# Shaping a minibinder against an archaeal NifU domain

The target is an archaeal NIF system FeS cluster assembly NifU C-terminal domain-containing protein.

Target sequence: MLEKVKEVIEKEVRPALAMEGGNIELVSVDDGMVKVKLSGACAGCCMSQYTLVNFVEATLKEKIPEVKGVVAV

Starting minibinder: GPARIELRNASSLSRRARDAVRAHAARVAGRRFDRVELDFPDDNTMILRFERGGRRREYEAPPPPPDDPSSAEFARELATLAGLWIRRALAN

Structure prediction before any mutation:
Amino acid sequence: MLEKVKEVIEKEVRPALAMEGGNIELVSVDDGMVKVKLSGACAGCCMSQYTLVNFVEATLKEKIPEVKGVVAV
Amino acid sequence: GPARIELRNASSLSRRARDAVRAHAARVAGRRFDRVELDFPDDNTMILRFERGGRRREYEAPPPPPDDPSSAEFARELATLAGLWIRRALAN
């Protein structure tokens, strides 16, 4: 699971976030729960962590059905 | 040609939010989609539909919470979220 989560984040999440001024770091994957650290420039400052977490979670669940959820740390 | 940006069931959005979403979506989509539709069937649901070269894709995503749906902050957040989904769709 960890390698698949890394792949999806690098291919689909990080490029989209970067173009909107944000960034993401994968912290851990445990028992289907994915922990991430979100940071951002100007565009990311206008979006709540809740909204960003939901974008990441929807993306991961679409590609990796075993993902149970995403939390920001 | 430039992607057609369509908003559906968007009457609950302020004019500021609709304008911001349309402008940003158009900029991000460019000429790489034929059509991008954002549909707001209720306050907790946003559906994005993409058409490119006869192919169609659909995503369901929660919109930002509407603490102040008329604010500039909400408009920017919704437009940014739309941009995130469009950029993701371009990668697939």
């Amino acid at each position: 699971m960890l390698e698949k989560v890394k792949e999806v984040i690098e291919k689909e999440v990080r490029p989209a976030l970067a173009m909107e001024g944000g960034n993401i770091e994968l912290v851990s994957v445990d028992d289907g729960m994915v922990k991430v650290k979100l940071s951002g420039a100007c565009a990311g400052c206008c979006m709540s962590q809740y909204t960003l977490v939901n974008f990441v979670e929807a993306t991961l669940k679409e590609k990796i059905p075993e993902v149970k959820g995403v939390v920001a740390v | 040609g430039p992607a057609r940006i369509e908003l559906r069931n968007a009457s609950s959005l302020s004019r500021r939010a609709r304008d911001a979403v349309r402008a940003h979506a158009a900029r991000v989509a460019g000429r790489r989609f034929d059509r991008v539709e954002l549909d707001f069937p209720d306050d907790n649901t946003m559906i994005l539909r993409f058409e490119r070269g006869g192919r169609r894709r659909e995503y369901e995503a929660p919109p930002p919470p509407p603490d102040d749906p008329s604010s500039a902050e909400f408009a920017r957040e919704l437009a940014t979220l739309a941009g995130l989904w469009i950029r993701r769709a371009l990668a697939n």

All structures and binding effects here are model predictions, so experiments could show something different.

## The binder's helix 2 and strand 4

Step 1. I need a binder at least as good as the starting design, the first incumbent. Is G83N+W85F predicted to clear that bar?

Result: No, it falls far short. In the incumbent's helix 2, G83 grazes target E20, while W85 rests against target F55 and A58. The variant has no reliable bound pose. Crowding at position 83 or a smaller ring at 85 could be responsible, but this step cannot separate them.

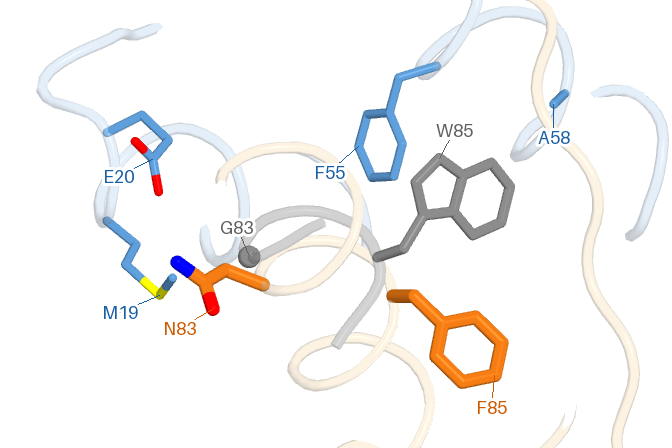
G83N+W85F near target M19, E20, F55 and A58, with old side chains in gray, new ones in orange and target residues in blue. These views use one predicted model apiece and draw its polar contacts as dashes; some don't hold up in repeat predictions, and the text doesn't count them.

Step 2. Does E73R leave the target bound more firmly in the model?

Result: No, about as firmly, and the incumbent stays. This helix 2 position trades a glancing contact with target C46 for one with S48. It seems too peripheral here for the charge reversal to matter.

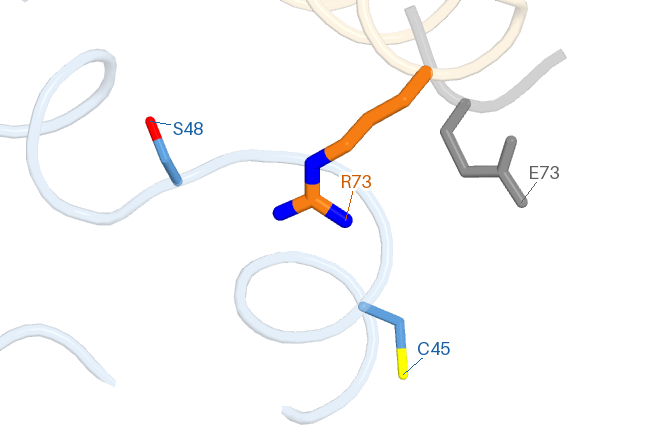
E73R beside target C45 and S48.

Step 3. Where should E77F rank against the incumbent in predicted binding?

Result: Far below it. Binder E77, in helix 2, lies against target M47 and hydrogen bonds to T51 and to both the side chain and backbone of S48. Phenylalanine is bulky and cannot make those bonds, which may be why the model finds no convincing pose.

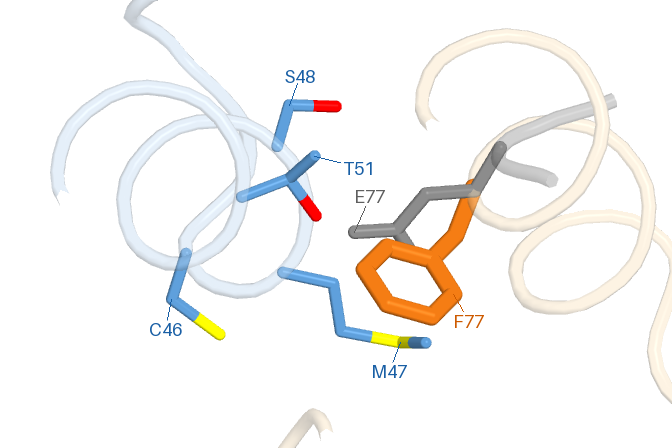
E77F with target C46, M47, S48 and T51.

Step 4. If the binder carried A91T, would its predicted binding get stronger?

Result: No, it would weaken sharply. Binder A91, at the end of helix 2, only brushes target K11, yet the variant has no dependable pose. So faint a contact does not explain the drop.

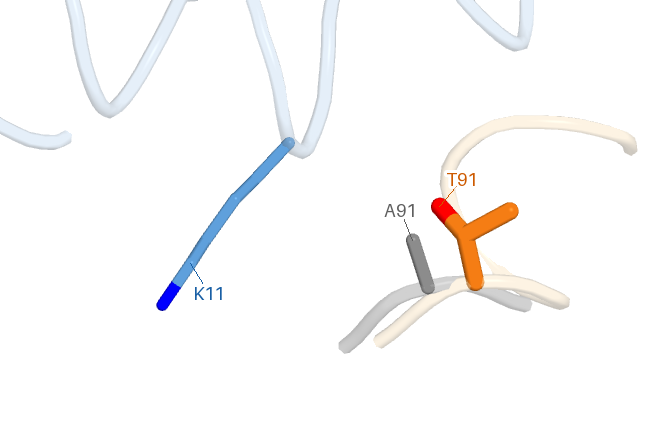
A91T next to target K11.

Step 5. Is E77M predicted to reinforce the interaction?

Result: No, it is likely to undermine it badly, again leaving no trustworthy pose. Methionine is flexible and close to glutamate in size, so the lost hydrogen bonds to target S48 and T51 look like a better explanation than bulk alone.

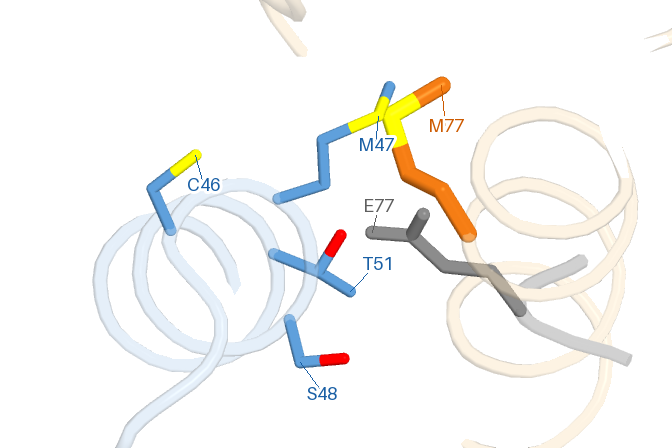
E77M with target C46, M47, S48 and T51.

Step 6. Is R57E expected to be at least as good as the incumbent?

Result: No, it falls well short. Binder R57, on strand 4, has no lasting contact with the target, and the variant cannot be placed with confidence. Repulsion from the target's nearby E62 is plausible, though these contacts do not establish it. The starting design remains the incumbent.

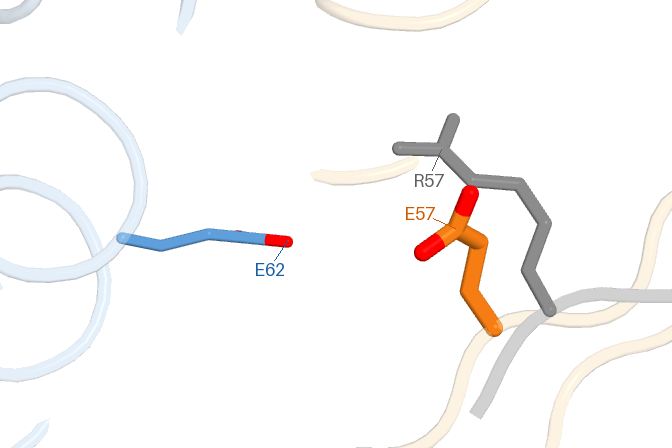
R57E near target E62, with the variant laid onto the earlier design's pose.

## Edges of the binding site

Step 7. I'm curious whether R87V holds the target more firmly in the model. Does it?

Result: Yes, more firmly, and it becomes the incumbent. Binder R87, in helix 2, lies on target A16, M19 and E20 and forms a salt bridge with E20. Valine gives up E20, keeps A16 and M19 and adds P15, while binder A91 settles against target E12. A compact nonpolar side chain apparently suits this hydrophobic patch well enough to outweigh the salt bridge.

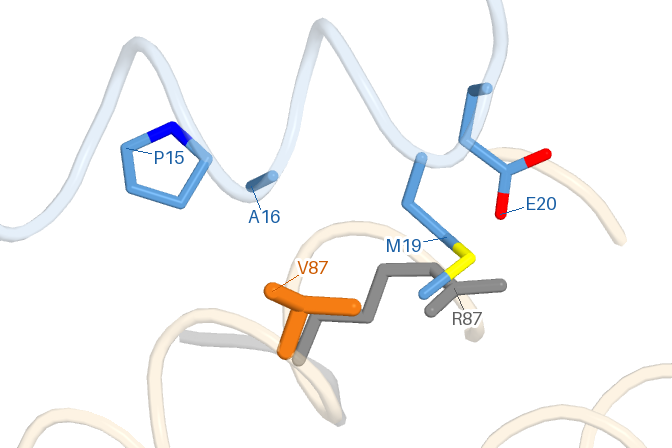
R87V against target P15, A16, M19 and E20.

Step 8. How does P62K rank against the incumbent in computed binding?

Result: Above it, so the change is carried forward alongside R87V. In the incumbent, the binder's loop residue P62 has no persistent contact. Lysine just reaches target N54, and binder R76 loses its packing on target C46. These contacts hardly account for the gain; a freer loop or added positive charge might contribute.

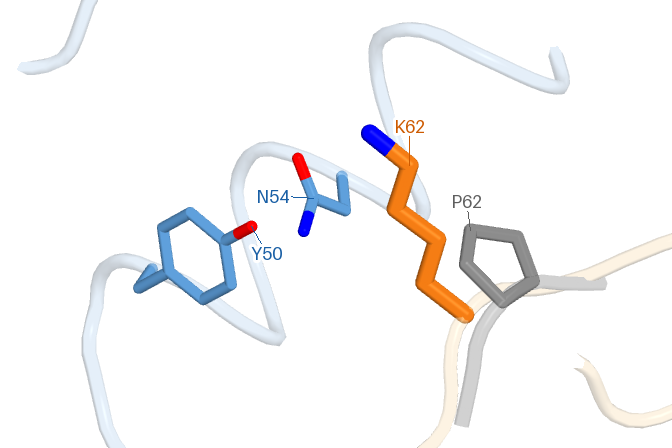
P62K near target Y50 and N54.

## Along the face of helix 2

Step 9. With E77N+L84S, would modelled binding get stronger?

Result: No, it would weaken. Of the E77 contacts with target M47, S48 and T51, asparagine retains only a hydrogen bond to S48. Binder L84 touches target A16, L17, E20, M47 and F55, whereas serine touches only F55. Both sites thin out, so neither change can be blamed alone.

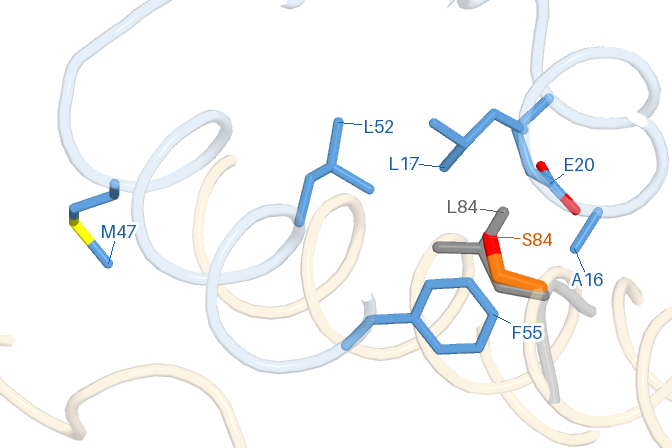
The L84S change of this pair, with target A16, L17, E20, M47, L52 and F55.

Step 10. Is E77D predicted to reinforce the interaction?

Result: No, it likely leaves it as is, and the incumbent stays. The shorter aspartate loses the bonds to target S48 but sits against M47 and T51 and still hydrogen bonds to T51. Keeping a carboxylate here appears to matter more than its exact reach.

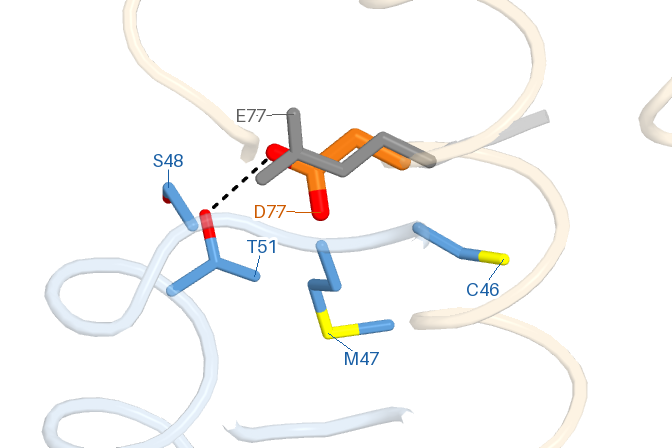
E77D with target C46, M47, S48 and T51.

Step 11. Does E77L+R88Q at least match the incumbent in predicted binding?

Result: No, it falls far short and has no credible pose. Leucine cannot supply the hydrogen bonds of E77. Neutral glutamine cannot replace the salt bridges from binder R88 to target E12 and E62. The loss fits the other nonpolar changes at 77, but each change's share is unknown.

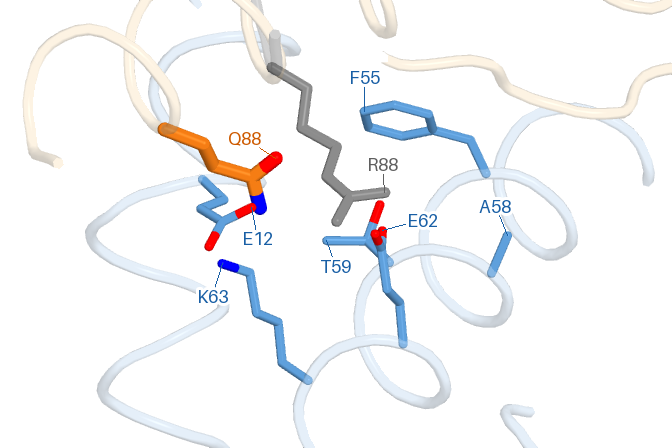
The R88Q change of this pair, laid onto the earlier design's pose, with target E12, F55, A58, T59, E62 and K63.

Step 12. On the present incumbent, is A91T expected to bind the target more firmly?

Result: No, about as firmly, and it is not kept. Alanine skims target K11 and E12; threonine adds a light touch on P15, and binder R76 regains its packing on target C46. The change that is so costly in step 4 is tolerated once R87V and P62K are present, which suggests that its effect depends on the surrounding design.

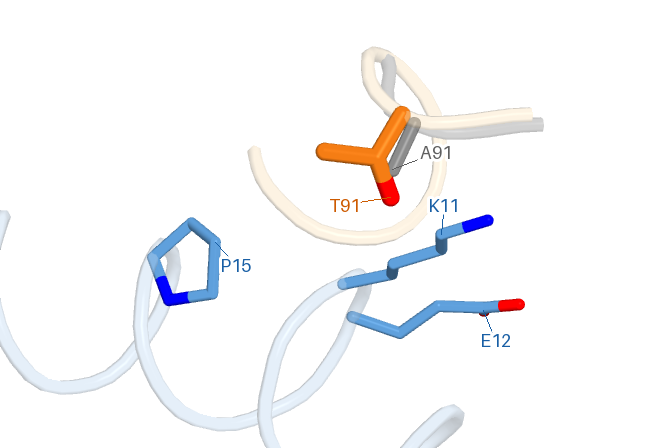
A91T beside target K11, E12 and P15.

Step 13. Where does the model rank R76I against the incumbent?

Result: Level with it, so the incumbent stands. Binder R76 makes only slight contact with target C46, and isoleucine fits against it more closely. A nonpolar side chain suits cysteine, but this one contact seems to add little.

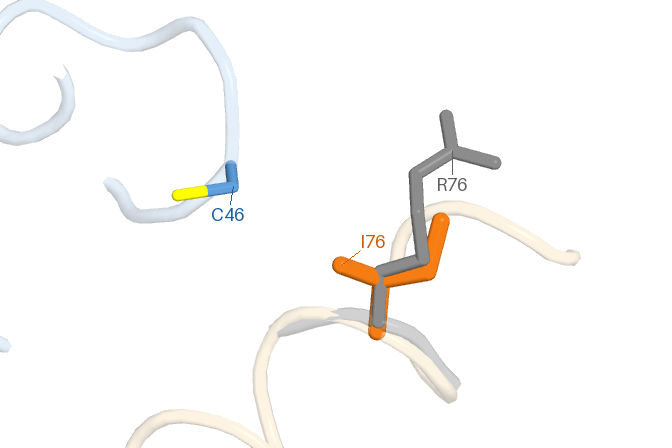
R76I next to target C46.

## Around target S48 and Y50

Step 14. If the binder carried P64E+E73R, would its predicted binding get stronger?

Result: Yes, it would, and both changes enter the incumbent. The binder's loop residue P64 only grazes target T51. E64 hydrogen bonds to S48, lies against S48 and Y50, and makes a backbone hydrogen bond with T51. Position 73 goes from no steady contact to brushing target C45, C46, M47 and S48.

Elsewhere, binder K62 now packs against target N54. Binder Y59 and P65 lose their packing on target E62 and Y50, respectively, and E77 loses its bond to the S48 backbone. The new bonds at 64 are a plausible source of the gain, but P64E is not tested alone, and E73R is tested alone only on an earlier design.

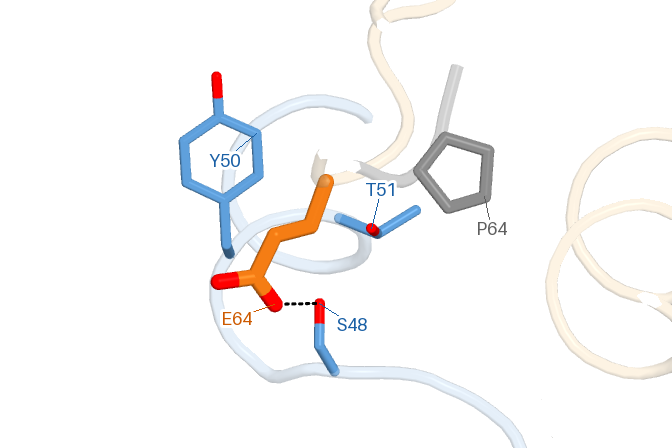
The P64E change of this pair, with target S48, Y50 and T51.

Step 15. Is E64D predicted to reinforce the interaction?

Result: No, it is likely to undermine it severely. Aspartate keeps only the contact with target Y50, losing the bonds to S48 and T51. Binder K62 also loses target N54 and E77 loses its S48 bond, although A91 gains packing on target E12. With the charge unchanged, the inference is that position 64 needs glutamate's extra reach.

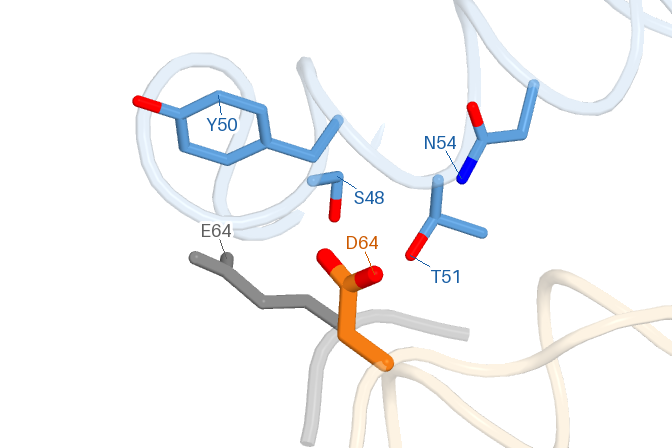
E64D with target S48, Y50, T51 and N54.

## Around target E20 and F55

Step 16. Is G83N on its own expected to meet the incumbent's standard?

Result: No, it falls far short. Where glycine merely skims target E20, asparagine hydrogen bonds to it. However, binder H24 in helix 1 loses both its hydrogen bond and its packing with E20, and L84 loses its E20 contact too. The added side chain seems to displace better interactions.

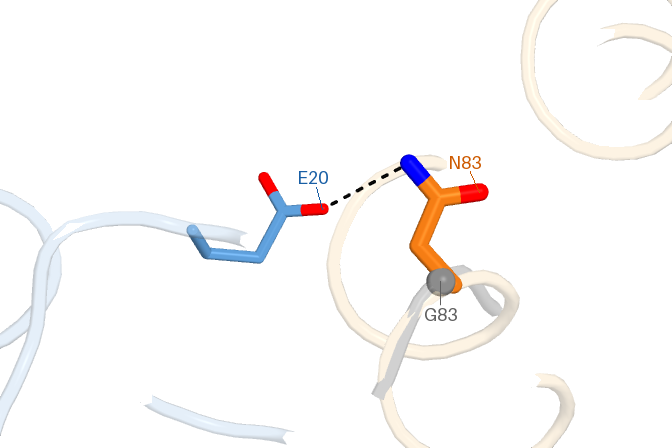
G83N beside target E20.

Step 17. Does L84S alone leave the target bound more firmly in the model?

Result: No, about as firmly, and leucine stays. Serine gives up target L17, E20 and M47, keeps A16 and F55, and hydrogen bonds to the A16 backbone. Binder E77 also recovers its bond to the target's S48 backbone. These bonds may offset the lost packing. The result casts suspicion on E77N in step 9, though the incumbent has since changed.

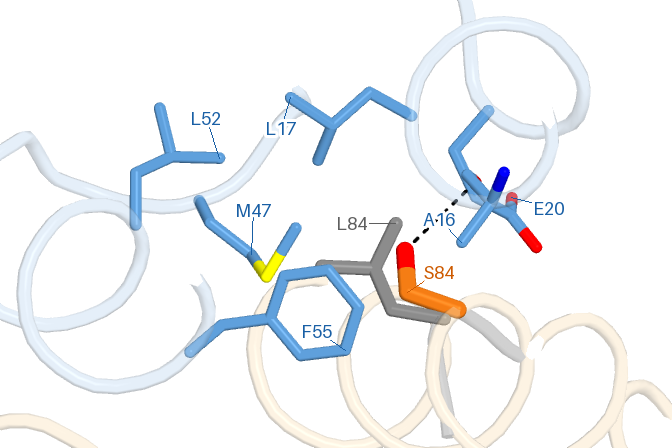
L84S with target A16, L17, E20, M47, L52 and F55.

Step 18. How should R88L rank against the incumbent in predicted binding?

Result: Below it, so arginine stays. Binder R88 rests on target F55 and T59 and forms salt bridges with E12 and E62, despite lying near the like-charged K63. Leucine touches E12, F55 and T59 but forms neither bridge. Pairing with the two glutamates appears to be worth more than relieving the repulsion.

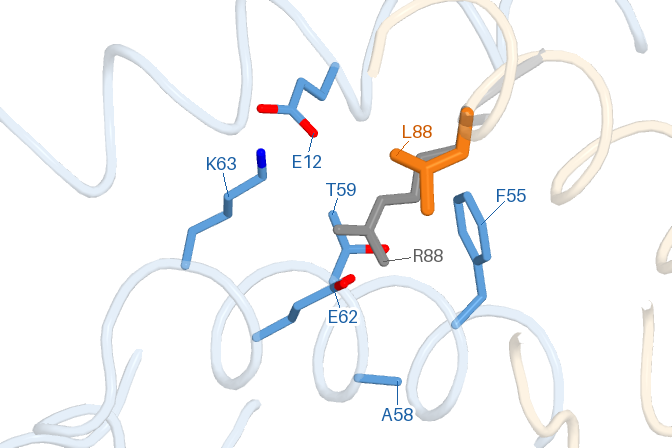
R88L with target E12, F55, A58, T59, E62 and K63.

## The interface as a whole

The best design is the incumbent from step 14, carrying P62K+P64E+E73R+R87V. It has a confidently modelled interface and is predicted to bind far better than the starting design.

Final sequence: GPARIELRNASSLSRRARDAVRAHAARVAGRRFDRVELDFPDDNTMILRFERGGRRREYEAKPEPPDDPSSARFARELATLAGLWIVRALAN

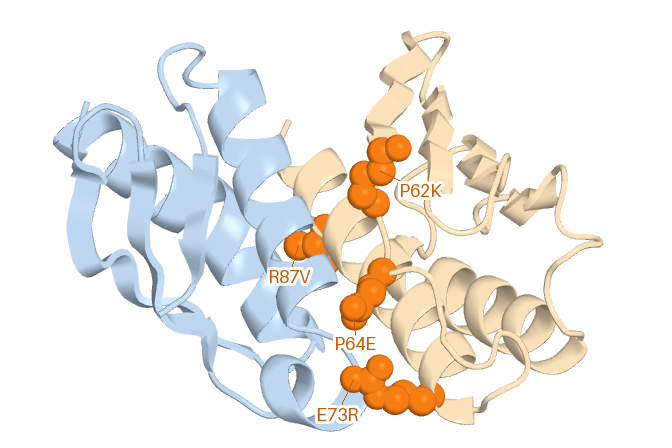
The final complex, with the target in pale blue, the binder in pale orange and side chains that differ from the start as orange spheres.

The predictions favor a binder that meets target S48 and T51 with two acidic side chains: glutamate at 64 and either glutamate or aspartate at 77. They also favor a compact nonpolar residue at 87, against target P15, A16 and M19, and arginine at 88, bridging target E12 and E62. Lysine is preferred to proline at binder position 62, beside target N54.

Binder T80, L81, L84 and W85 cover the largely hydrophobic surface around target M47 and F55, although serine is tolerated at 84 and the others are not tested singly. Positions 73, 76 and 91 show some latitude, depending on the rest of the design.

The predictions argue against nonpolar residues at 77, a shorter acid at 64 and leucine at 88. They favor keeping glycine at 83, which seems to leave room for binder H24 to bond with target E20. They also argue against an acid at 57, where the final design's arginine forms a salt bridge with target E62.